Minibinder design against the chaperone NapD

This site on NapD from Planctomycetia mixes greasy and charged chemistry. Exposed strands offer hydrophobic side chains and backbone hydrogen-bonding groups, with acidic and basic residues among and around them. A binder has to cover the former while accommodating the latter.

Target sequence: MIASVVATLEERVRPRQEIIHEISQMPDVEVGETVASGNRIPITIDSSSPNALEEITRRMQACEGVALVDIVFVHFENEPDESLAPATEGIN

Starting binder, 84 residues: DEELILSFEELKELIKFLIEQAERKYEYYARTNPDPEALQMIKEMINALKDLLEEVEENPDPETIIKAREAIKEFFKALAEIAR

Here is the predicted structure of the unmutated complex.
């Protein structure tokens, strides 16, 4: 499953670059494009399960300088039968 | 069929996780920029999520699972929009 996440940073606690570096080293985490003046960092988590997503999110929230982690979207994996798009069979 | 059972368990975990995220957002917003209306909205959302979890646990049929998946997407979006 894929989660789109926004982390809110408290830059007064730690330099932004240090916080982003620590987050980017976490497994299955990709830090998105950041703006120089923003304290909201876009993050994508490619988790194998809800339990793994929870564990990664807790690690982010435990990072010094991370004030809040917002989950914006959750994309469920396609169901096994949706591959090959049976509902679109007649579209050739 | 076993994949459907695993999806049911994953759904329950997502609801529990969303409740935890809502509770954390409540605490953060209450500490940093308290707004009674926003805090009340988060509280009501937490209660609705707890009710959803109970419904999924009590009625694990395919229709309930499908509706709960859609509800979870809406709850994540709604929570992210509160106070921001």
């Amino acid at each position: 499953m894929i989660a789109s996440v926004v982390a809110t940073l408290e830059e007064r606690v730690r330099p932004r670059q240090e916080i982003i570096h620590e987050i980017s080293q976490m497994p299955d985490v990709e830090v998105g494009e950041t703006v120089a003046s923003g304290n909201r960092i876009p993050i994508t988590i490619d988790s194998s399960s809800p339990n793994a997503l929870e564990e990664i999110t807790r690690r982010m929230q435990a990072c010094e300088g991370v004030a809040l982690v917002d989950i914006v979207f959750v994309h469920f994996e396609n169901e096994p039968d949706e591959s090959l798009a049976p509902a679109t069979e007649g579209i050739n | 069929d076993e994949e459907l059972i695993l999806s049911f368990e994953e759904l329950k975990e997502l609801i529990k996780f969303l409740i935890e995220q809502a509770e954390r957002k409540y605490e953060y917003y209450a500490r940093t920029n308290p707004d009674p209306e926003a805090l009340q909205m988060i509280k009501e959302m937490i209660n609705a999520l707890k009710d959803l979890l109970e419904e999924v646990e009590e009625n694990p049929d395919p229709e309930t699972i499908i509706k709960a998946r859609e509800a979870i997407k809406e709850f994540f979006k709604a929570l992210a929009e509160i106070a921001r």

Every structure and every effect on binding described here is computed, and none is measured.

The binder initially lays helix 1 across the target's helix and strands, while helix 3 meets the stretch from target Ile71 to Glu79. Each round modifies the current lead, which begins as this design. Swapped residues always belong to the binder, and target residues are marked as such.

Round 1. Think of glutamine in place of both Glu20 and Lys25 as a predicted downgrade to binding. Both helix 1 residues lose salt bridges, Glu20 with target Arg58 and Lys25 with target Asp70. Relieving the repulsion between Glu20 and target Glu54 apparently does not compensate.

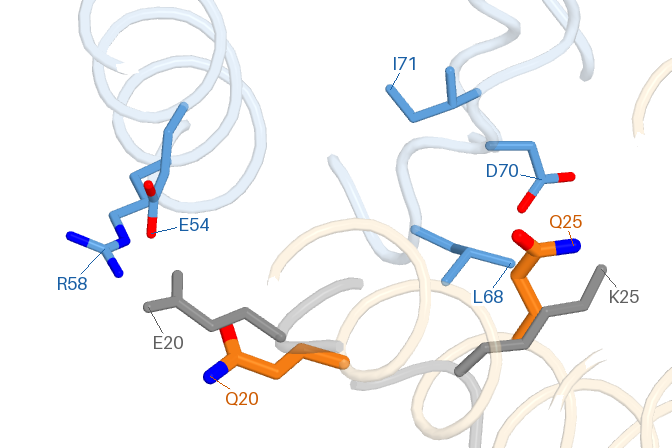
Glutamines at 20 and 25 near target Arg58 and Asp70, with old side chains gray, new ones orange and target residues blue. Here and below, any dashes link polar atoms that lie close in one sampled model; the text counts only contacts that most of the models share.

Round 2. A binder carrying leucine in place of Phe17 and serine in place of Lys73 roughly matches the current lead in predicted binding. Leucine keeps target Leu53, Glu54 and Ile71 but loses Thr57, and serine releases target Phe76. New packing by binder Leu18 and Gln21 on target Ile71 may offset this. Neither swap is kept.

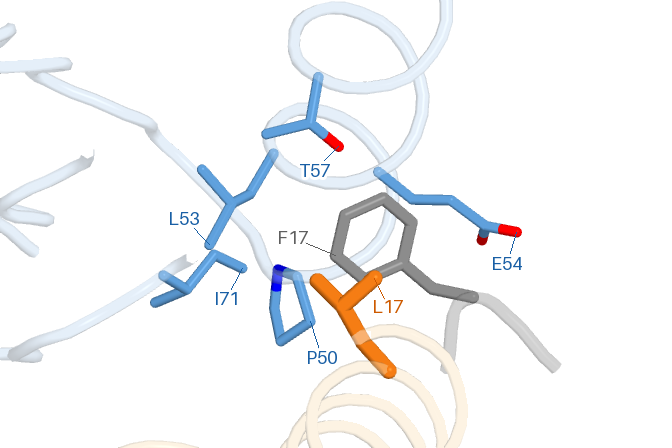
Leucine in place of Phe17, near target Leu53, Glu54, Thr57 and Ile71.

Round 3. In this binder, glutamate in place of Pro62 with valine in place of Phe76 boosts predicted binding. Both lie in helix 3, where position 62 has no lasting target contact. Valine keeps target Ile71 and trades Val74 for Val72 and Phe73, perhaps seating the helix better against the strand. Although binder Arg69 loses its salt bridge to target Glu79, this becomes the current lead.

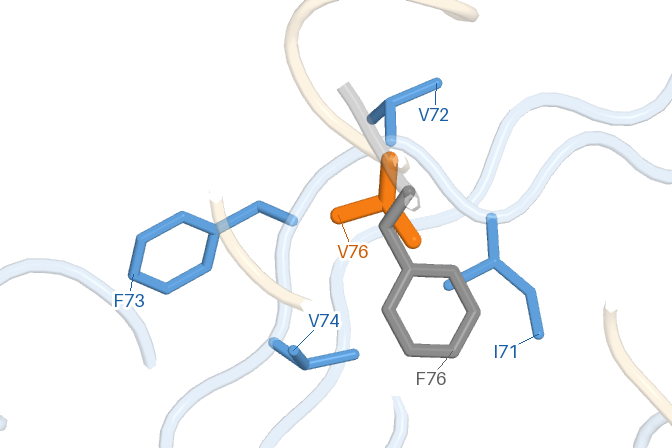
Valine in place of Phe76, beside target Ile71 through Val74.

Round 4. Glutamine in place of Ser7, serine in place of Lys25 and isoleucine in place of Ala80 probably improve binding in the model. Position 7 stays off the target, and position 80 still rests on target Val72. Serine replaces the salt bridge to target Asp70 with a hydrogen bond. Binder Tyr29 now also bonds to Asp70, and the backbone of binder Ile82 to target Arg40. The shorter serine may make room for this network, though no swap is isolated. All three carry forward.

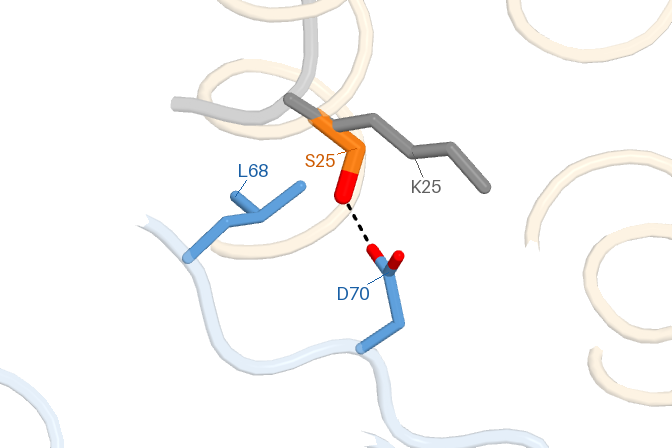
Serine in place of Lys25, with target Leu68 and Asp70.

Round 5. Consider phenylalanine in place of Gln21 and tyrosine in place of Lys77: predicted affinity drops sharply, and no reliable complex emerges. In the current lead, Gln21 hydrogen-bonds to the backbone of target Val69, which phenylalanine's side chain cannot do. Lys77 only grazes target Val72. Either new ring could crowd the interface.

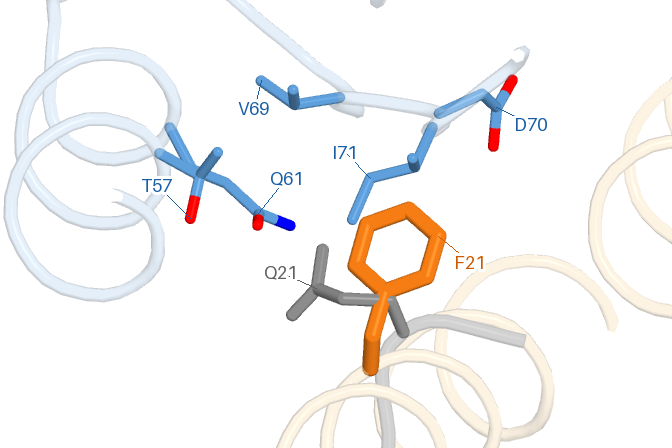
Phenylalanine in place of Gln21, near target Thr57, Val69 and Ile71.

Round 6. Histidine in place of Lys73 with phenylalanine in place of Lys77 amounts to a large predicted downgrade. Histidine gives up target Phe76 and a salt bridge to Glu79 for packing on Phe73. Position 77 gains a backbone hydrogen bond to target Val72, but binder Ile82 loses its bond to target Arg40, suggesting that helix 3 sits less well.

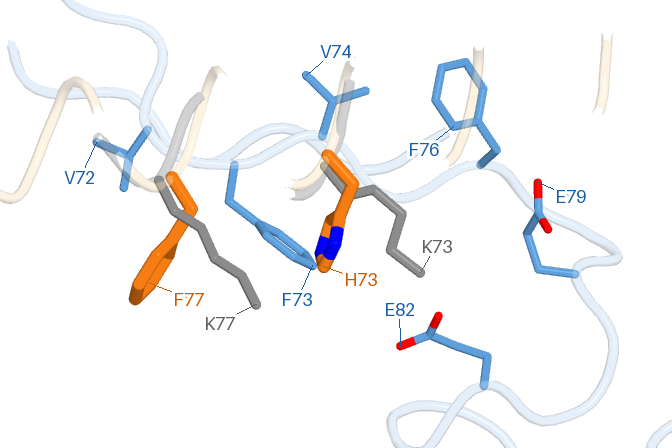
Histidine at 73 and phenylalanine at 77, near target Val72, Phe73, Phe76 and Glu79.

Round 7. With alanine in place of Lys73 and glutamine in place of Arg84, the binder is expected to perform about as well as the current lead. Alanine sheds the contacts with target Phe76 and Glu79, so these seem dispensable. The terminal residue, 84, still bonds to target Arg40 through its backbone. The lead is unchanged.

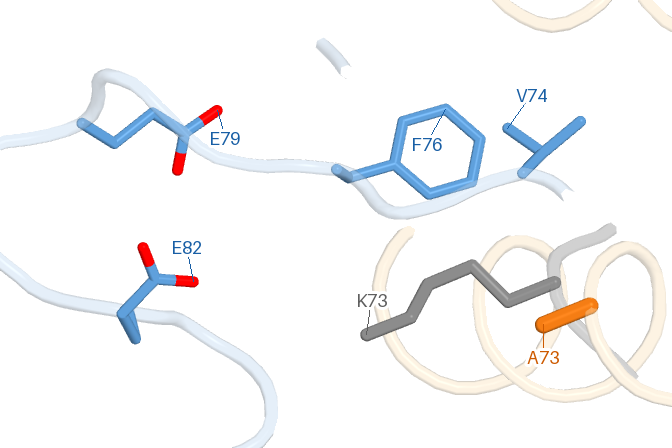
Alanine in place of Lys73, near target Val74, Phe76 and Glu79.

Round 8. Lysine in place of Tyr28, valine in place of Arg69 and tyrosine in place of Lys77 greatly reduce predicted binding, leaving the placement uncertain. Tyr28 normally covers target Thr8, Ala67 and Leu68, and Arg69 lies against target Phe76. Losing that cover may matter, but each variant with an aromatic at 77 has also fared badly.

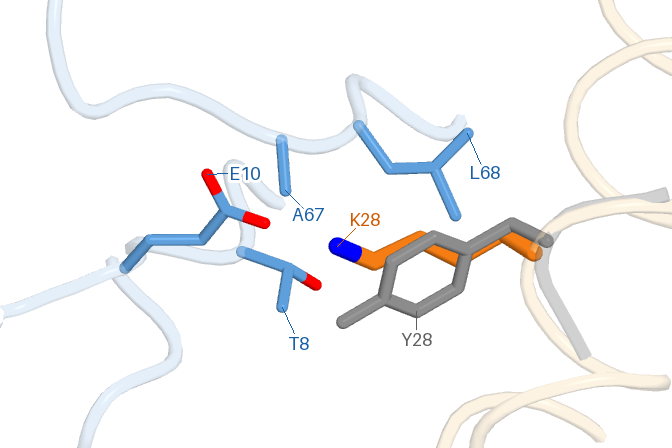
Lysine in place of Tyr28, overlaid on the earlier pose near target Thr8, Ala67 and Leu68.

Round 9. Methionine in place of Lys73 with tyrosine in place of Val76 is likely to impair binding, by the model's estimate. Methionine packs on target His75 and Phe76 without the salt bridge, and tyrosine spreads across target Ile71 to Val74. Yet the binder's tail loses target Val6 and Arg40, as though the larger ring props it away.

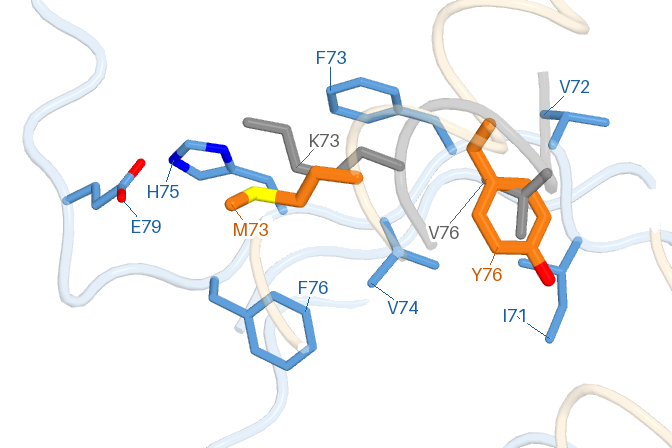
Tyrosine at 76 and methionine at 73, along target Ile71 through Phe76.

Round 10. Take valine in place of Phe17, asparagine in place of Ser25 and aspartate in place of Ala83: computed affinity is much lower. The pose shifts, with position 17 losing target Thr57, Arg58 and Ile71. Asparagine keeps the hydrogen bond to target Asp70. Aspartate abandons target Val6 and Arg40 and sits near Asp70, where like charges presumably repel.

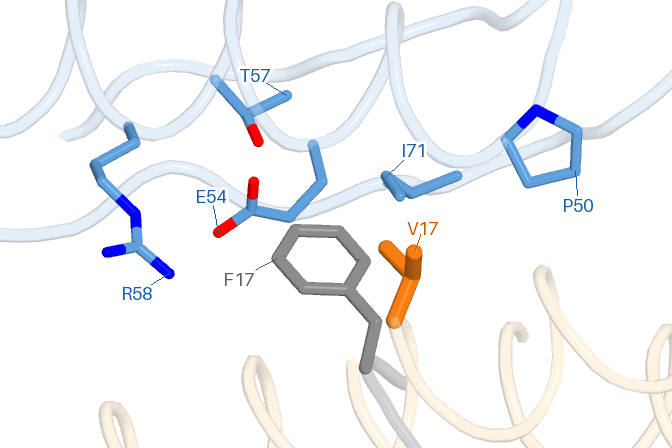
Valine in place of Phe17, near target Pro50, Glu54, Thr57 and Ile71.

Round 11. Think of lysine in place of Arg69, glutamate in place of Ile80 and valine in place of Ala83 as roughly neutral for predicted binding. Lysine still touches target Phe76, and glutamate target Val72. Valine adds target Asp70 to its Val6 contact, while binder residues 82 and 84 lose their bonds to target Arg40. Gains and losses may cancel, and the set is dropped.

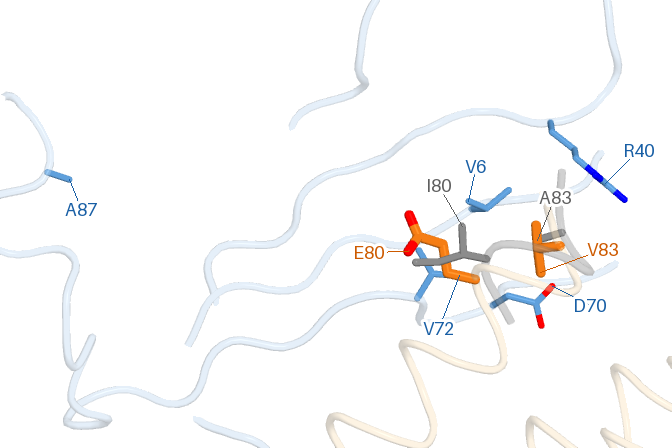
Valine at 83 and glutamate at 80, near target Val6, Arg40, Asp70 and Val72.

Round 12. A variant with glutamine in place of Asn47 and glycine in place of Thr64 about equals the current lead in modelled binding. These positions, in helices 2 and 3, make no persistent target contact before or after, which fits the result. The lead stands.

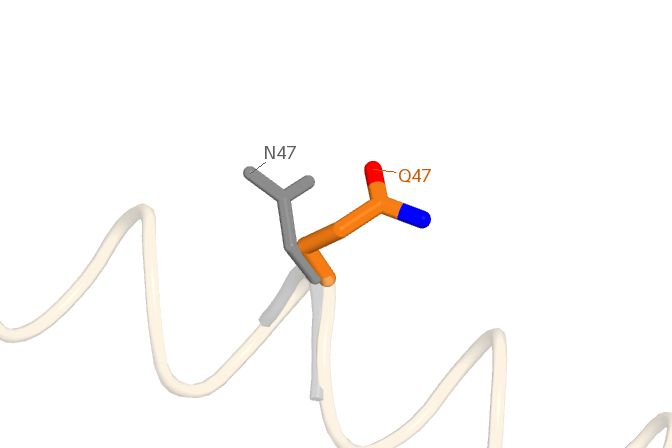
Glutamine in place of Asn47, with no target residue close enough to draw.

Round 13. Here, methionine in place of Gln21 with glycine in place of Ala83 reduces predicted binding. Methionine packs on target Thr57 and Val69 through Ile71 but forfeits the hydrogen bond to the Val69 backbone. Glycine loses target Val6. The added packing seems a poor exchange for these contacts.

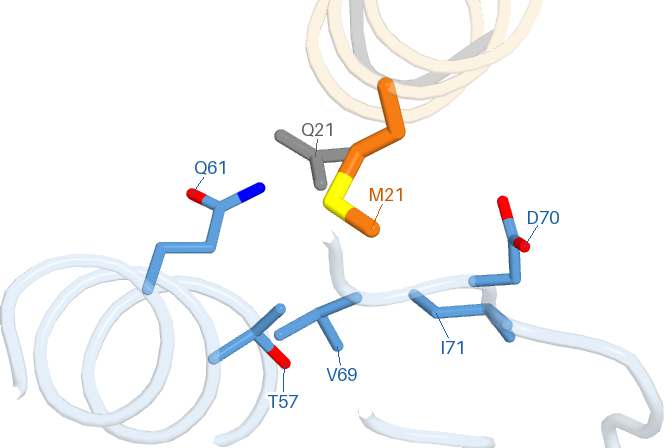
Methionine in place of Gln21, among target Thr57, Val69, Asp70 and Ile71.

Round 14. Asparagine in place of Arg24 and glutamine in place of Leu79 probably impair binding as modelled. Asparagine loses the hydrogen bond to target Gln61, and glutamine only brushes target Asp70, where leucine packed. Binder Tyr29 also releases Asp70, so the leucine may help support that network.

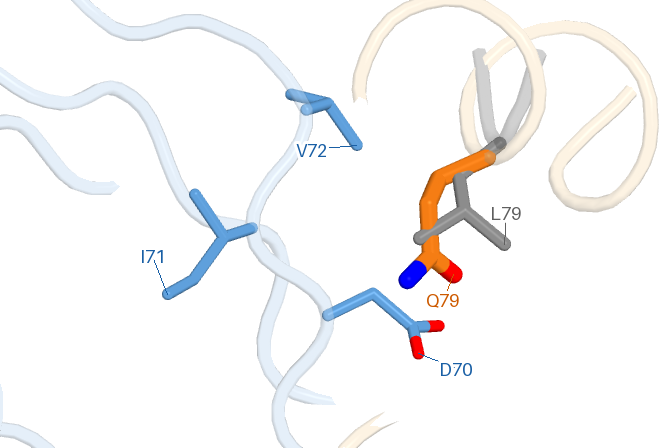
Glutamine in place of Leu79, beside target Asp70, Ile71 and Val72.

Round 15. Consider valine in place of Glu20 and asparagine in place of Tyr29: expected affinity falls far below that of the current lead. Neither new residue holds the target. Gone are the salt bridge to target Arg58, the tyrosine's packing on target Leu68 and its bond to Asp70. The binder's tail also leaves target Val6 and Arg40, suggesting wider loosening.

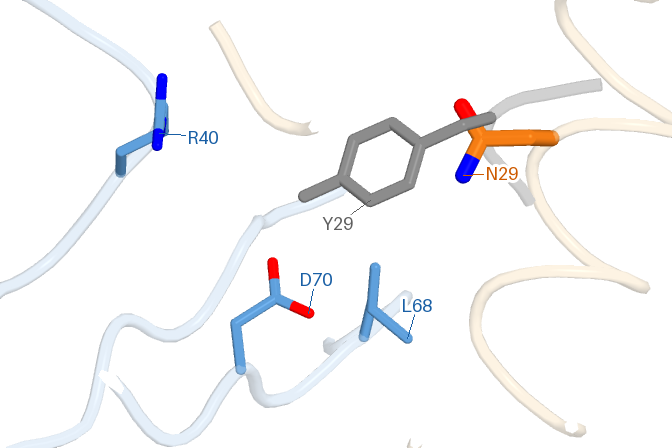
Asparagine in place of Tyr29, near target Arg40, Leu68 and Asp70.

Round 16. Arginine in place of Leu14, asparagine in place of Leu18 and lysine in place of Glu20 make a severe predicted downgrade, with no dependable docking. The leucines had covered target Met1, Pro50, Phe76 and Ile71, a greasy surface ill suited to polar groups. Lysine would also bring positive charge toward target Arg58.

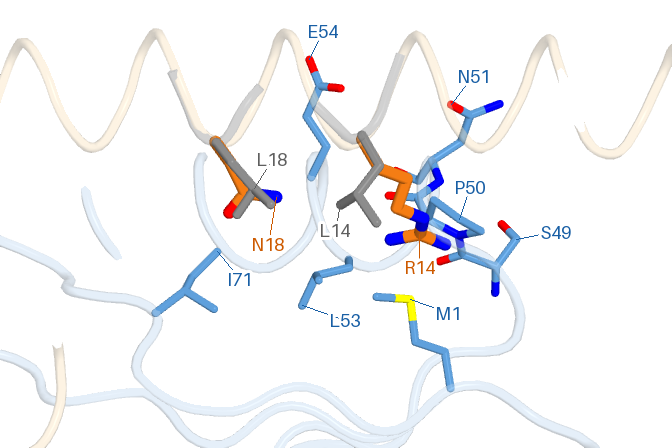
Arginine at 14 and asparagine at 18, overlaid on the earlier pose near target Met1, Pro50 and Ile71.

Round 17. Carrying tryptophan in place of Ser25 and asparagine in place of Lys73, the binder falls far short of the current lead in predicted binding. The model finds no convincing arrangement. Since losing Lys73 was tolerated before, the likelier culprit is tryptophan's bulk where serine meets target Leu68 and Asp70.

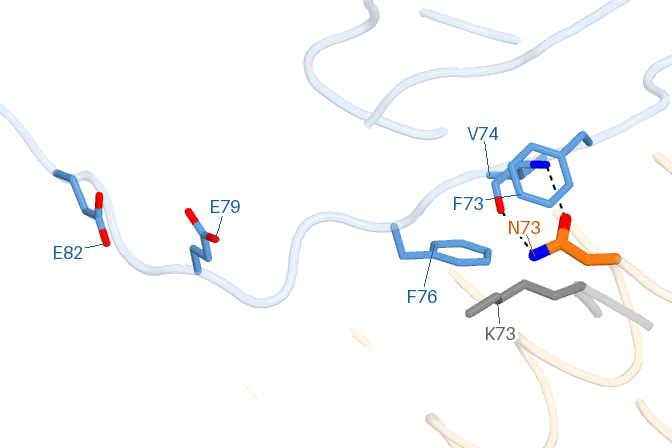
Asparagine in place of Lys73, near target Phe73, Phe76 and Glu79.

Round 18. Threonine in place of Tyr28, phenylalanine in place of Leu79 and glutamate in place of Ile80 strongly reduce computed binding. Threonine loses target Thr8 and Ala67 and hardly reaches Leu68. Positions 79 and 80 keep target Asp70 and Val72, respectively. Glutamate at 80 was tolerated in round 11, so the lost tyrosine or the added phenylalanine is more suspect.

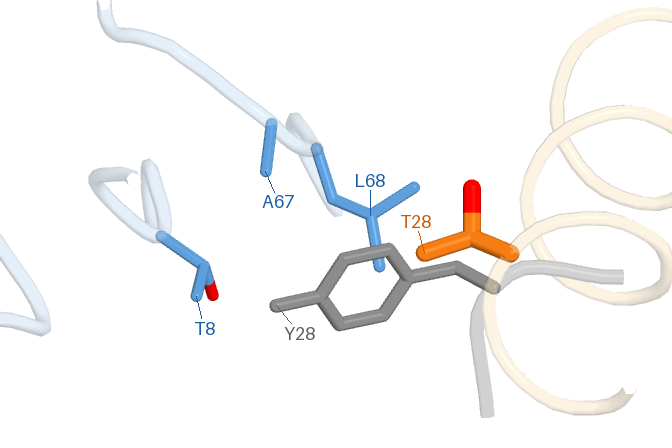
Threonine in place of Tyr28, facing target Thr8, Ala67 and Leu68.

Round 19. Asparagine in place of Gln21 with glutamine in place of Arg84 is predicted to improve binding. Both positions keep their hydrogen bonds, to the backbone of target Val69 and to target Arg40, respectively. Binder Arg24 now packs on target Leu68. The shorter amide may draw helix 1 closer, though the contacts do not settle the cause. Both swaps are kept.

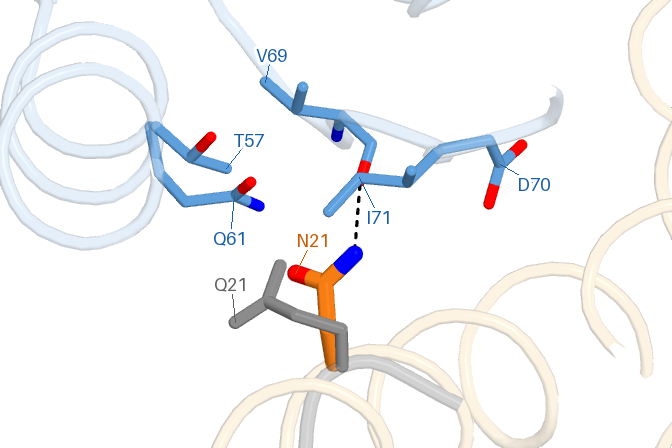
Asparagine in place of Gln21, near target Gln61, Val69 and Asp70.

The round 19 design is the best overall, with a confidently modelled interface and predicted binding far better than at the start. It combines the swaps from rounds 3, 4 and 19.

Final sequence: DEELILQFEELKELIKFLIENAERSYEYYARTNPDPEALQMIKEMINALKDLLEEVEENPDEETIIKAREAIKEFVKALIEIAQ

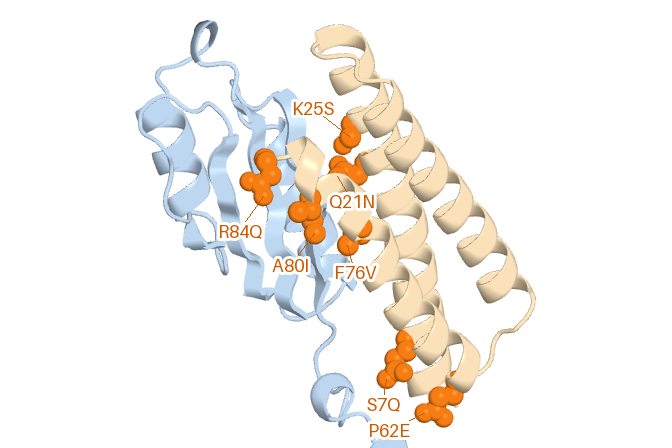
The final complex, with the target pale blue, the binder pale orange and side chains changed from the start as orange spheres.

Because swaps came in groups, the preferences at individual positions are inferences. On binder helix 1, the predictions favor leucines at 14 and 18 and phenylalanine or leucine at 17, covering target Pro50, Phe76 and Ile71. They favor Glu20 opposite target Arg58, a short amide at 21 for the target Val69 backbone, and arginine at 24 beside target Gln61. Around target Leu68 and Asp70, the preferred arrangement is a small hydrogen-bonding side chain at 25, with tyrosines at 28 and 29.

On helix 3, they favor compact valine at 76, leucine at 79 and a small hydrophobic residue at 83, with the tail's backbone within reach of target Arg40. Positions 73 and 80 allow some latitude. The predictions argue against aromatic bulk at 21, 25, 76 and 77, polar replacements for the interface leucines, and an acid at 83 beside target Asp70.